# Antibody Fv design against a Streblomastix condensin subunit domain

The target is the condensin complex subunit 1 C-terminal domain-containing protein from Streblomastix strix, possibly just one domain of it. The site spans two helical stretches and the loop after the second, mixing small hydrophobic side chains with charged ones.

Target sequence: MLECDGINKIFALFQQTEDEYKKNQAAVCIGRLFKSREIENRQMRSEIIAHLKTMINDPDEWNKNQSRFSLKFLAQNAVNRAEIEADGFVIPEQNAD

Starting Fv: VH: DVQLQESGPGLVKPSQSLSLTCSVTGYSDDSENRVNWIRQFPGNKLEWMGYIYYKEITDYNPSLKNRVSITRDTSKNQFFLKLNSVTAEDTARYYCTRNEDNIAYWGQGTLVTVSA VL: DIVMTQSQKFMSTSVGDRVSITCKASQNVYNFLAWYQQKPGQSPKLLIYSTSNRATGVPDRFTGSGSGTDFTLTINNMKSEDLADYFCQQTLIMPRTFGAGTKLELK

Modelled complex:
Amino acid sequence: MLECDGINKIFALFQQTEDEYKKNQAAVCIGRLFKSREIENRQMRSEIIAHLKTMINDPDEWNKNQSRFSLKFLAQNAVNRAEIEADGFVIPEQNAD
Amino acid sequence: DVQLQESGPGLVKPSQSLSLTCSVTGYSDDSENRVNWIRQFPGNKLEWMGYIYYKEITDYNPSLKNRVSITRDTSKNQFFLKLNSVTAEDTARYYCTRNEDNIAYWGQGTLVTVSA
Amino acid sequence: DIVMTQSQKFMSTSVGDRVSITCKASQNVYNFLAWYQQKPGQSPKLLIYSTSNRATGVPDRFTGSGSGTDFTLTINNMKSEDLADYFCQQTLIMPRTFGAGTKLELK
């Protein structure tokens, strides 16, 4: 109950903020909260996954690492994974030497 | 080399259901089979209809208002599209597709005409 | 849904020309933009993915550019085999959506 309200407030912040830092933080937060859990709200699932994908190639190391981890956490659920991989997208394992 | 081929009736009467088959060949890894259905209307407009991924995980274009279902037969590498309650506006060429990062596989498409 | 707009429905050109086909997204799609070519009687063929990456087997005279909401497919040194319909597609958010297409015609 209380976490449902918190998640919706975080998603509202994600949608409304013009501060890219806050937007990135909100997307990562939701990704972690839904570890192994389906994001049942279709709009939230699509928008959060889309934003995390935009962070994967960001030069900032925090953005790259946290987006990769959040996508991997989401992908433990089959519905989230299907959407992540729908166009053949592959979650990077890590930068190799 | 992956190939997709659509098949099914070319003519369907209004209010009936449209049923199509997508046969996939040249693919050896069955565990990650995924297929999209896309249709192209007269006048060339393209519409993504939905996908089936990893066994039976599906998602559909909301514009189709629950008229669509996509299923598969894993034993034959076949995928199926069903579209219910068709009208003349559903007349289109129907494609099955499979997307990778750097390549997209499309069948030849099959024309379906909805006419009384 | 993200609306993809190709404002030019038809473009007349000549062999050897440089041709630019534009596509506008109704909201930021970052670099999640693909281009397809469709010749008469054929299925669409992927030309460009992620805005600027050529798909397998696509000649280097095809280049993609842009970001955010404004994207361009450029054909340098246009050849007669390039006469086709060209479609953009956003691949960021579900449902996936396409532009209405631009038909490239010979003058």

Numbering runs sequentially along each chain, and binder residues are marked heavy or light. All structures and binding outcomes here are computed estimates, and none has been measured. Each mutant is made from, and compared with, the best design so far.

## Light CDR-L1 and heavy CDR-H2

Light Y30L is predicted to reduce target engagement. Both tyrosine and leucine pack against target T54 from CDR-L1, so the contacts do not explain the drop.

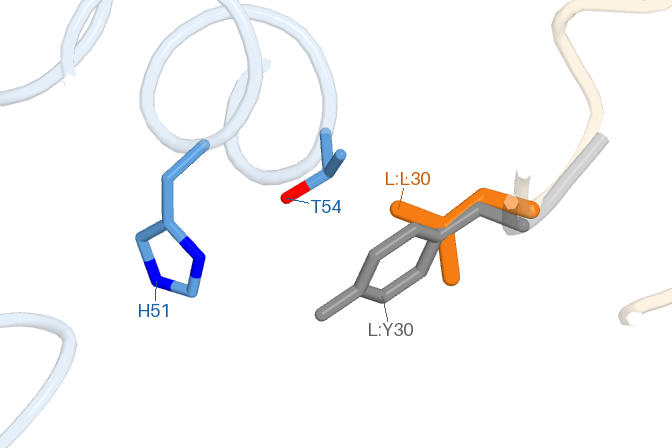
Light Y30L beside target H51 and T54, with the old side chain gray, the new one orange and target residues blue. Dashes in these pictures mark polar contacts in a single prediction; the text counts only contacts that most of the models share.

With heavy D59E, the modelled complex seems about as tightly bound. The CDR-H2 aspartate forms a salt bridge with target R42, and the longer glutamate also reaches R45. Both lie near the acidic target E83, whose repulsion may limit any gain. D59 stays.

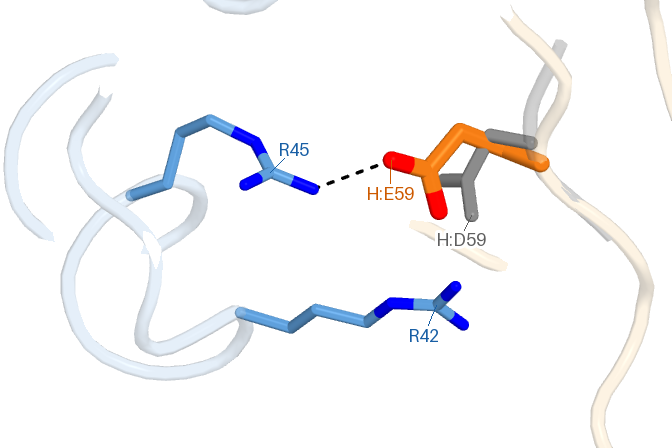
Heavy D59E with target R42 and R45.

For heavy Y51R, predicted binding goes down sharply. The tyrosine packs against target A82 and A86 and hydrogen bonds to the backbone of E83. The mutant cannot be placed reliably on the target, perhaps because a flexible, charged chain is a poor substitute for a ring resting on alanines.

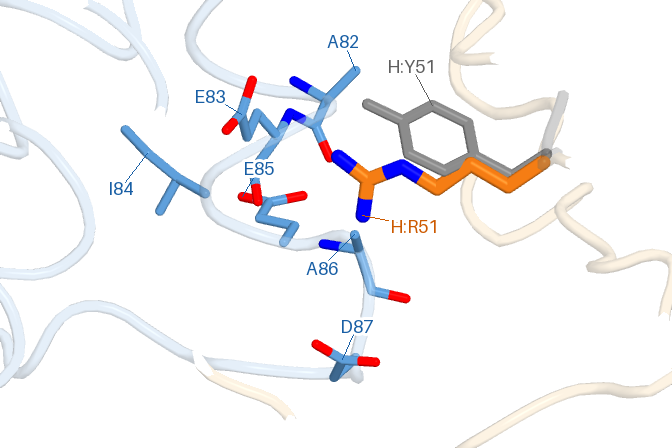
Heavy Y51R, laid onto the earlier design's pose, with target residues A82 through D87.

Once heavy Y51I/I57R is introduced, binding is expected to decrease greatly. Isoleucine cannot make the Y51 hydrogen bond, and arginine brings charge to a position that packed against target A78, V79 and A82. No dependable binding mode emerges, and either mutation could be responsible.

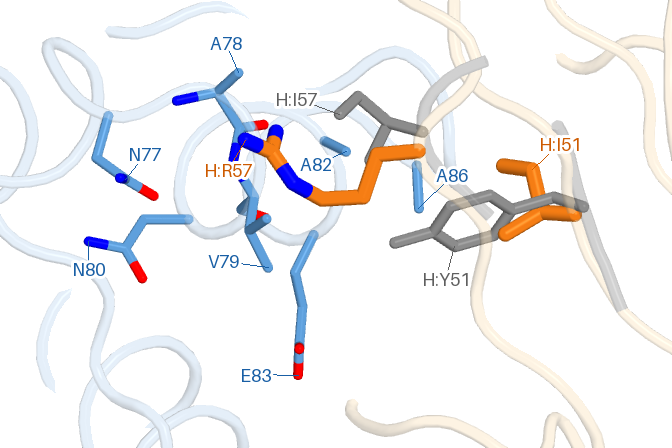
Heavy Y51I/I57R, laid onto the earlier design's pose, with target residues including A78, V79, A82, E83 and A86.

The model suggests that heavy I57V with light L92I leaves recognition about the same. Valine still covers target A78, V79 and A82, and the CDR-L3 isoleucine meets target A50 as leucine did, so similar hydrophobic side chains appear to serve. Elsewhere, heavy Y51 loses target A86, while heavy E32 pairs with target R81 but nears the like-charged E85. Neither mutation is kept.

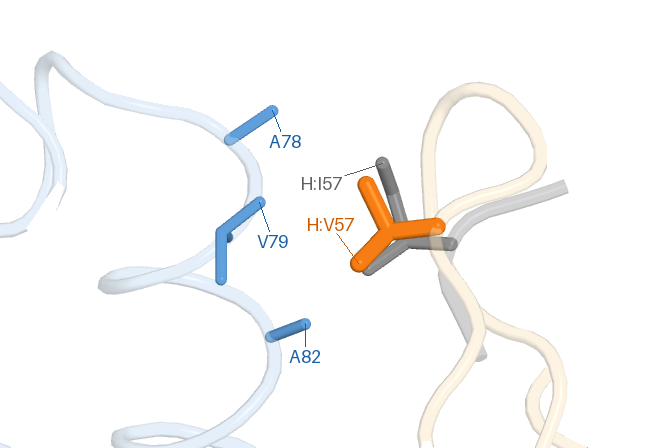
Heavy I57V with target A78, V79 and A82.

After heavy Y51E/I57M, the binder is predicted to hold the target far more loosely, and its placement is uncertain. Methionine keeps position 57 hydrophobic, but glutamate removes the Y51 ring and brings negative charge toward target E83. That makes Y51E the likelier cause, though it is not tested alone.

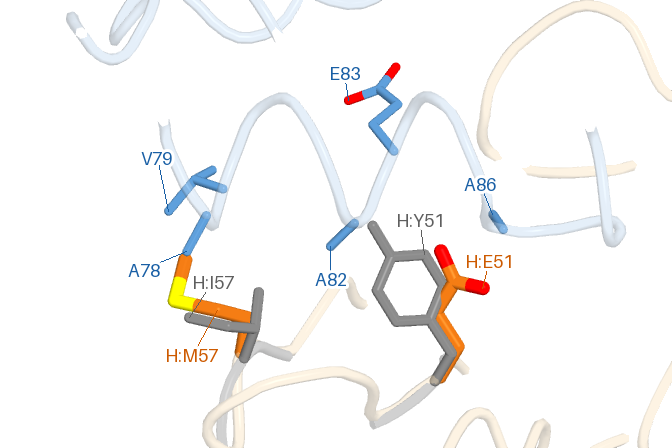
Heavy Y51E/I57M, laid onto the earlier design's pose, with target A78, V79, A82, E83 and A86.

## The charged contacts and light CDR-L3

Heavy D59H/E100Y with light I93V is predicted to reduce engagement greatly. Originally, D59 pairs with target R42, E100 in CDR-H3 grazes target D87 and G88, and I93 packs against target S46 and E47. Losing the salt bridge is a plausible cause, but with several mutations and no trustworthy model of the complex, this is only an inference.

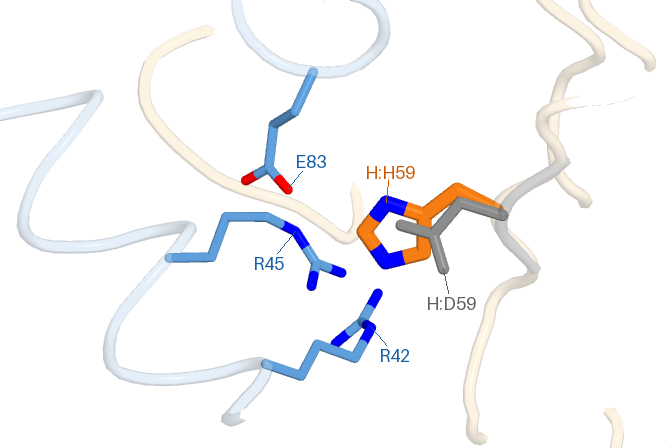
Heavy D59H, laid onto the earlier design's pose, with target R42, R45 and E83.

With heavy I57L/D59E and light R96T, the computed complex seems much more loosely bound and has no reliable geometry. D59E is tolerated alone, which points toward the other mutations. Threonine removes the R96 salt bridge to target D87, which may matter more than relieving repulsion from target K53. Leucine might also fit the patch at target A78 and V79 differently.

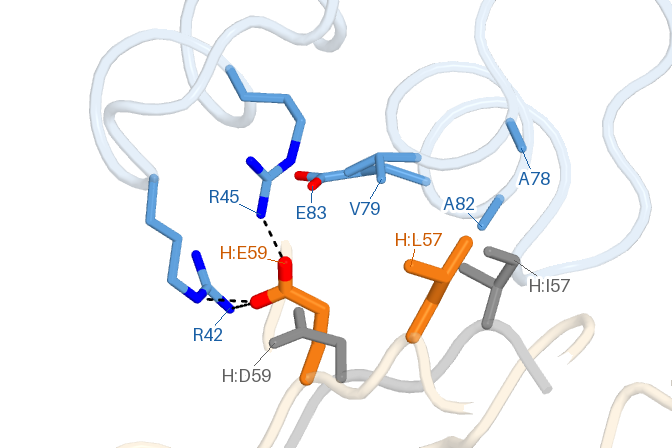
Heavy I57L/D59E with target R42, R45, A78, V79, A82 and E83.

## Around target A82 to D87

For heavy R34H, predicted binding goes up. The CDR-H1 arginine only brushes target E85, A86 and G88, whereas histidine hydrogen bonds to the backbone of A82 and packs against A82, E85 and A86. A compact polar ring probably fits this helix end better.

Heavy E32 also gains a salt bridge to target R81. Heavy Y53 loses its hydrogen bond to target E85, and heavy N99 and light F32 ease away from target D87 and T54, respectively. This mutant becomes the best design so far.

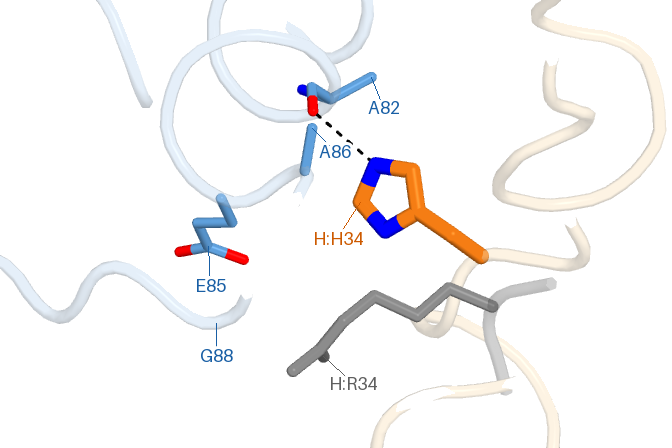
Heavy R34H with target A82, E85, A86 and G88.

Once heavy N99V and light Y30G/M94F are added, binding is expected to increase. V99 packs against target D87, which asparagine hardly reached. F94 keeps the methionine's contact with target E83 and extends to A86, while G30 gives up target T54.

Light L92 gains target K53, but heavy H34, heavy Y51 and light R96 lose packing on target E85, A86 and D87, respectively. The new hydrophobic contacts may outweigh these losses, though no single mutation can be credited. All three are carried forward.

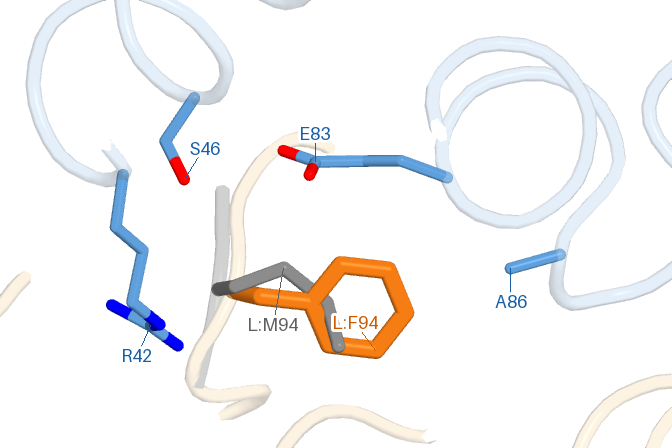
Light M94F with target R42, S46, E83 and A86.

## The rim of the interface

The model suggests that heavy Y60I severely hinders recognition. Y60 in CDR-H2 hydrogen bonds to target R42 through its backbone, while I60 makes no lasting target contact. Isoleucine has the same backbone groups, so the tyrosine side chain may be what holds this segment in position.

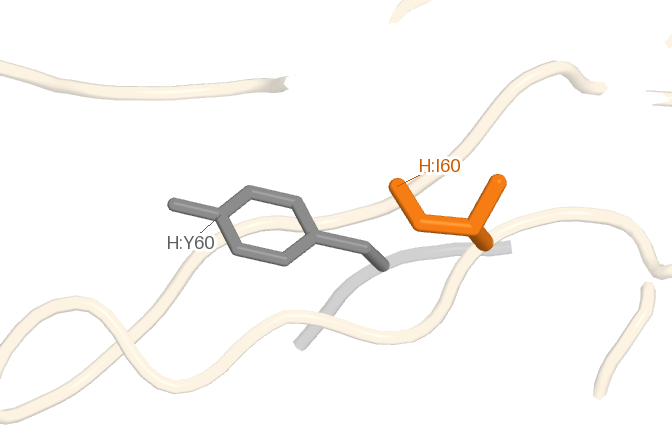
Heavy Y60I, with no target residue close enough to be drawn.

After light N31M, the binder is predicted to hold on about as tightly. The CDR-L1 asparagine only skims target N57, and methionine finds no consistent partner, so the position probably contributes little. N31 stays.

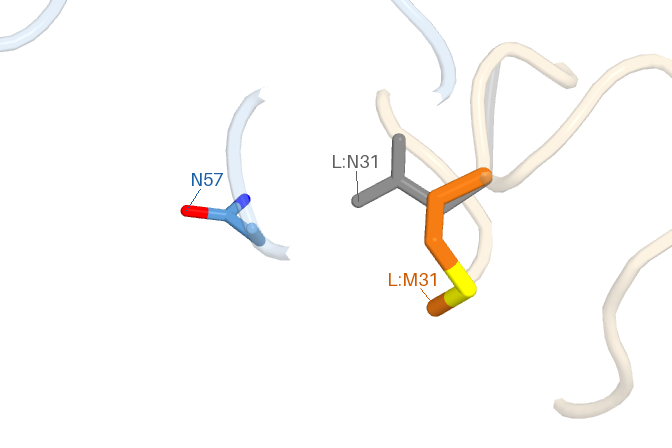
Light N31M with target N57.

Light G30Y/I93R/F94L is predicted to reduce engagement. Y30 regains target T54, but R93 keeps only target A50 from the isoleucine's S46, E47 and A50 patch, forming no salt bridge with E47. L94 retains target E83 and loses A86.

Light L92 also loses target K53, while heavy H34, light F32 and light R96 recover packing on target E85, T54 and D87, respectively. Poorer coverage by CDR-L3 may explain the result, but the mutations are not separated and none is kept.

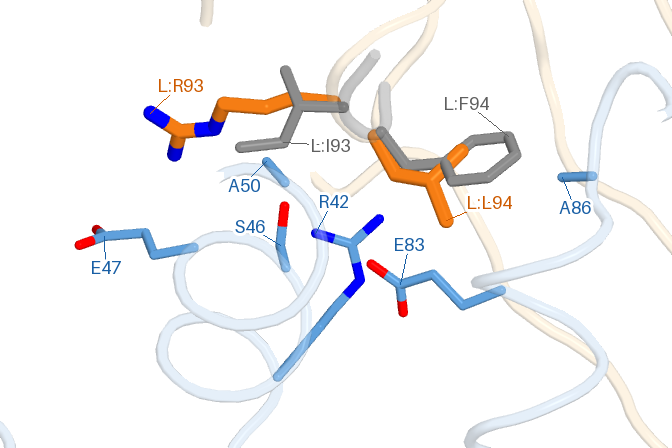
Light I93R/F94L with target R42, S46, E47, A50, E83 and A86.

## Heavy CDR-H2 and CDR-H3

With heavy Y54D/I103R, the modelled complex seems more tightly bound. Neither position, in CDR-H2 and CDR-H3 respectively, touches the target steadily before or after, so contacts do not explain the gain. An effect on loop shape or overall electrostatics is possible. Both mutations are carried forward.

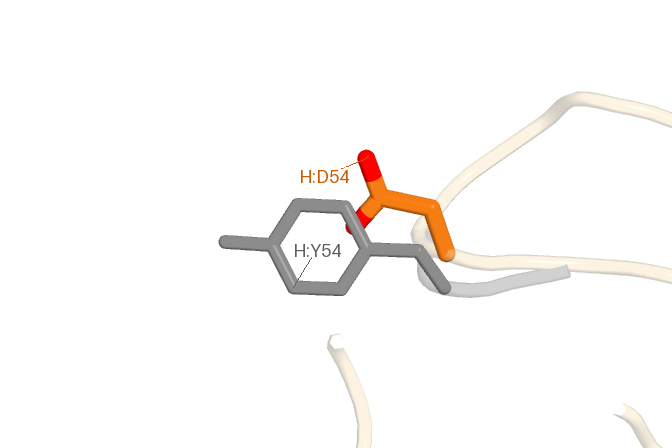
Heavy Y54D, with no target residue close enough to be drawn.

For heavy Y51F, predicted binding goes down sharply. Phenylalanine still packs against target A82 but lacks the hydroxyl that bonds to the E83 backbone. Heavy H34 also loses its hydrogen bond and packing with target A82, and heavy Y53 shifts its hydrogen bond from target R81 to E85. The hydroxyl therefore seems to anchor a wider network, consistent with the large predicted loss in every mutant that replaces Y51.

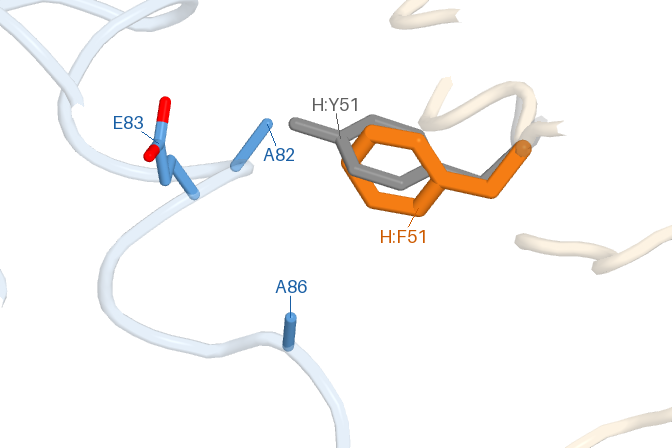
Heavy Y51F with target A82, E83 and A86.

## The final design and what the target favors

The best design overall carries heavy R34H/Y54D/N99V/I103R and light Y30G/M94F. It is predicted to bind far better than the start, with a confidently modelled interface.

Final Fv: VH: DVQLQESGPGLVKPSQSLSLTCSVTGYSDDSENHVNWIRQFPGNKLEWMGYIYDKEITDYNPSLKNRVSITRDTSKNQFFLKLNSVTAEDTARYYCTRVEDNRAYWGQGTLVTVSA VL: DIVMTQSQKFMSTSVGDRVSITCKASQNVGNFLAWYQQKPGQSPKLLIYSTSNRATGVPDRFTGSGSGTDFTLTINNMKSEDLADYFCQQTLIFPRTFGAGTKLELK

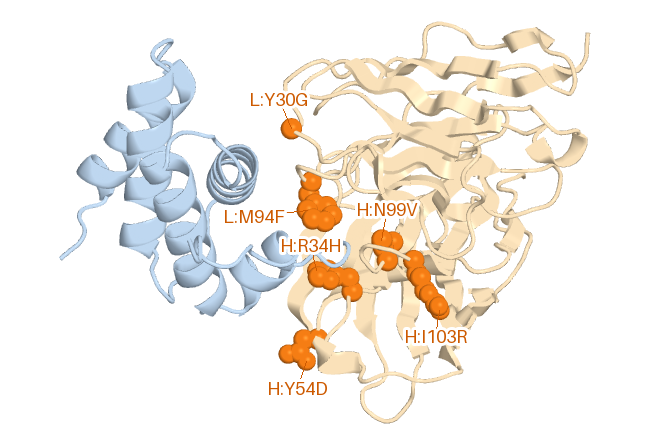
The final complex, with the target pale blue, the binder pale orange and side chains that differ from the start as orange spheres.

The predictions favor polar rings that hydrogen bond to the target backbone: tyrosine at heavy 51 for E83 and histidine at heavy 34 for A82. Heavy Y53 adds a hydrogen bond to target R81, and heavy D101 pairs backbone to backbone with target D87.

Around this core, they favor hydrophobic packing: isoleucine or valine at heavy 57 for target A78 and V79, and light L92 and I93 along the target helix from S46 to T54. Light F94 on target E83 and A86, and heavy V99 on target D87, are supported only as part of a combination. The modelled salt bridges call for an acid at heavy 59 opposite target R42 and arginine at light 96 opposite target D87.

The clearest changes to avoid are replacing heavy Y51, even with phenylalanine, and putting isoleucine in place of heavy Y60. Mutants that remove either salt bridge or place arginine at heavy 57 or light 93 also have weaker predicted binding, though each carries other mutations too.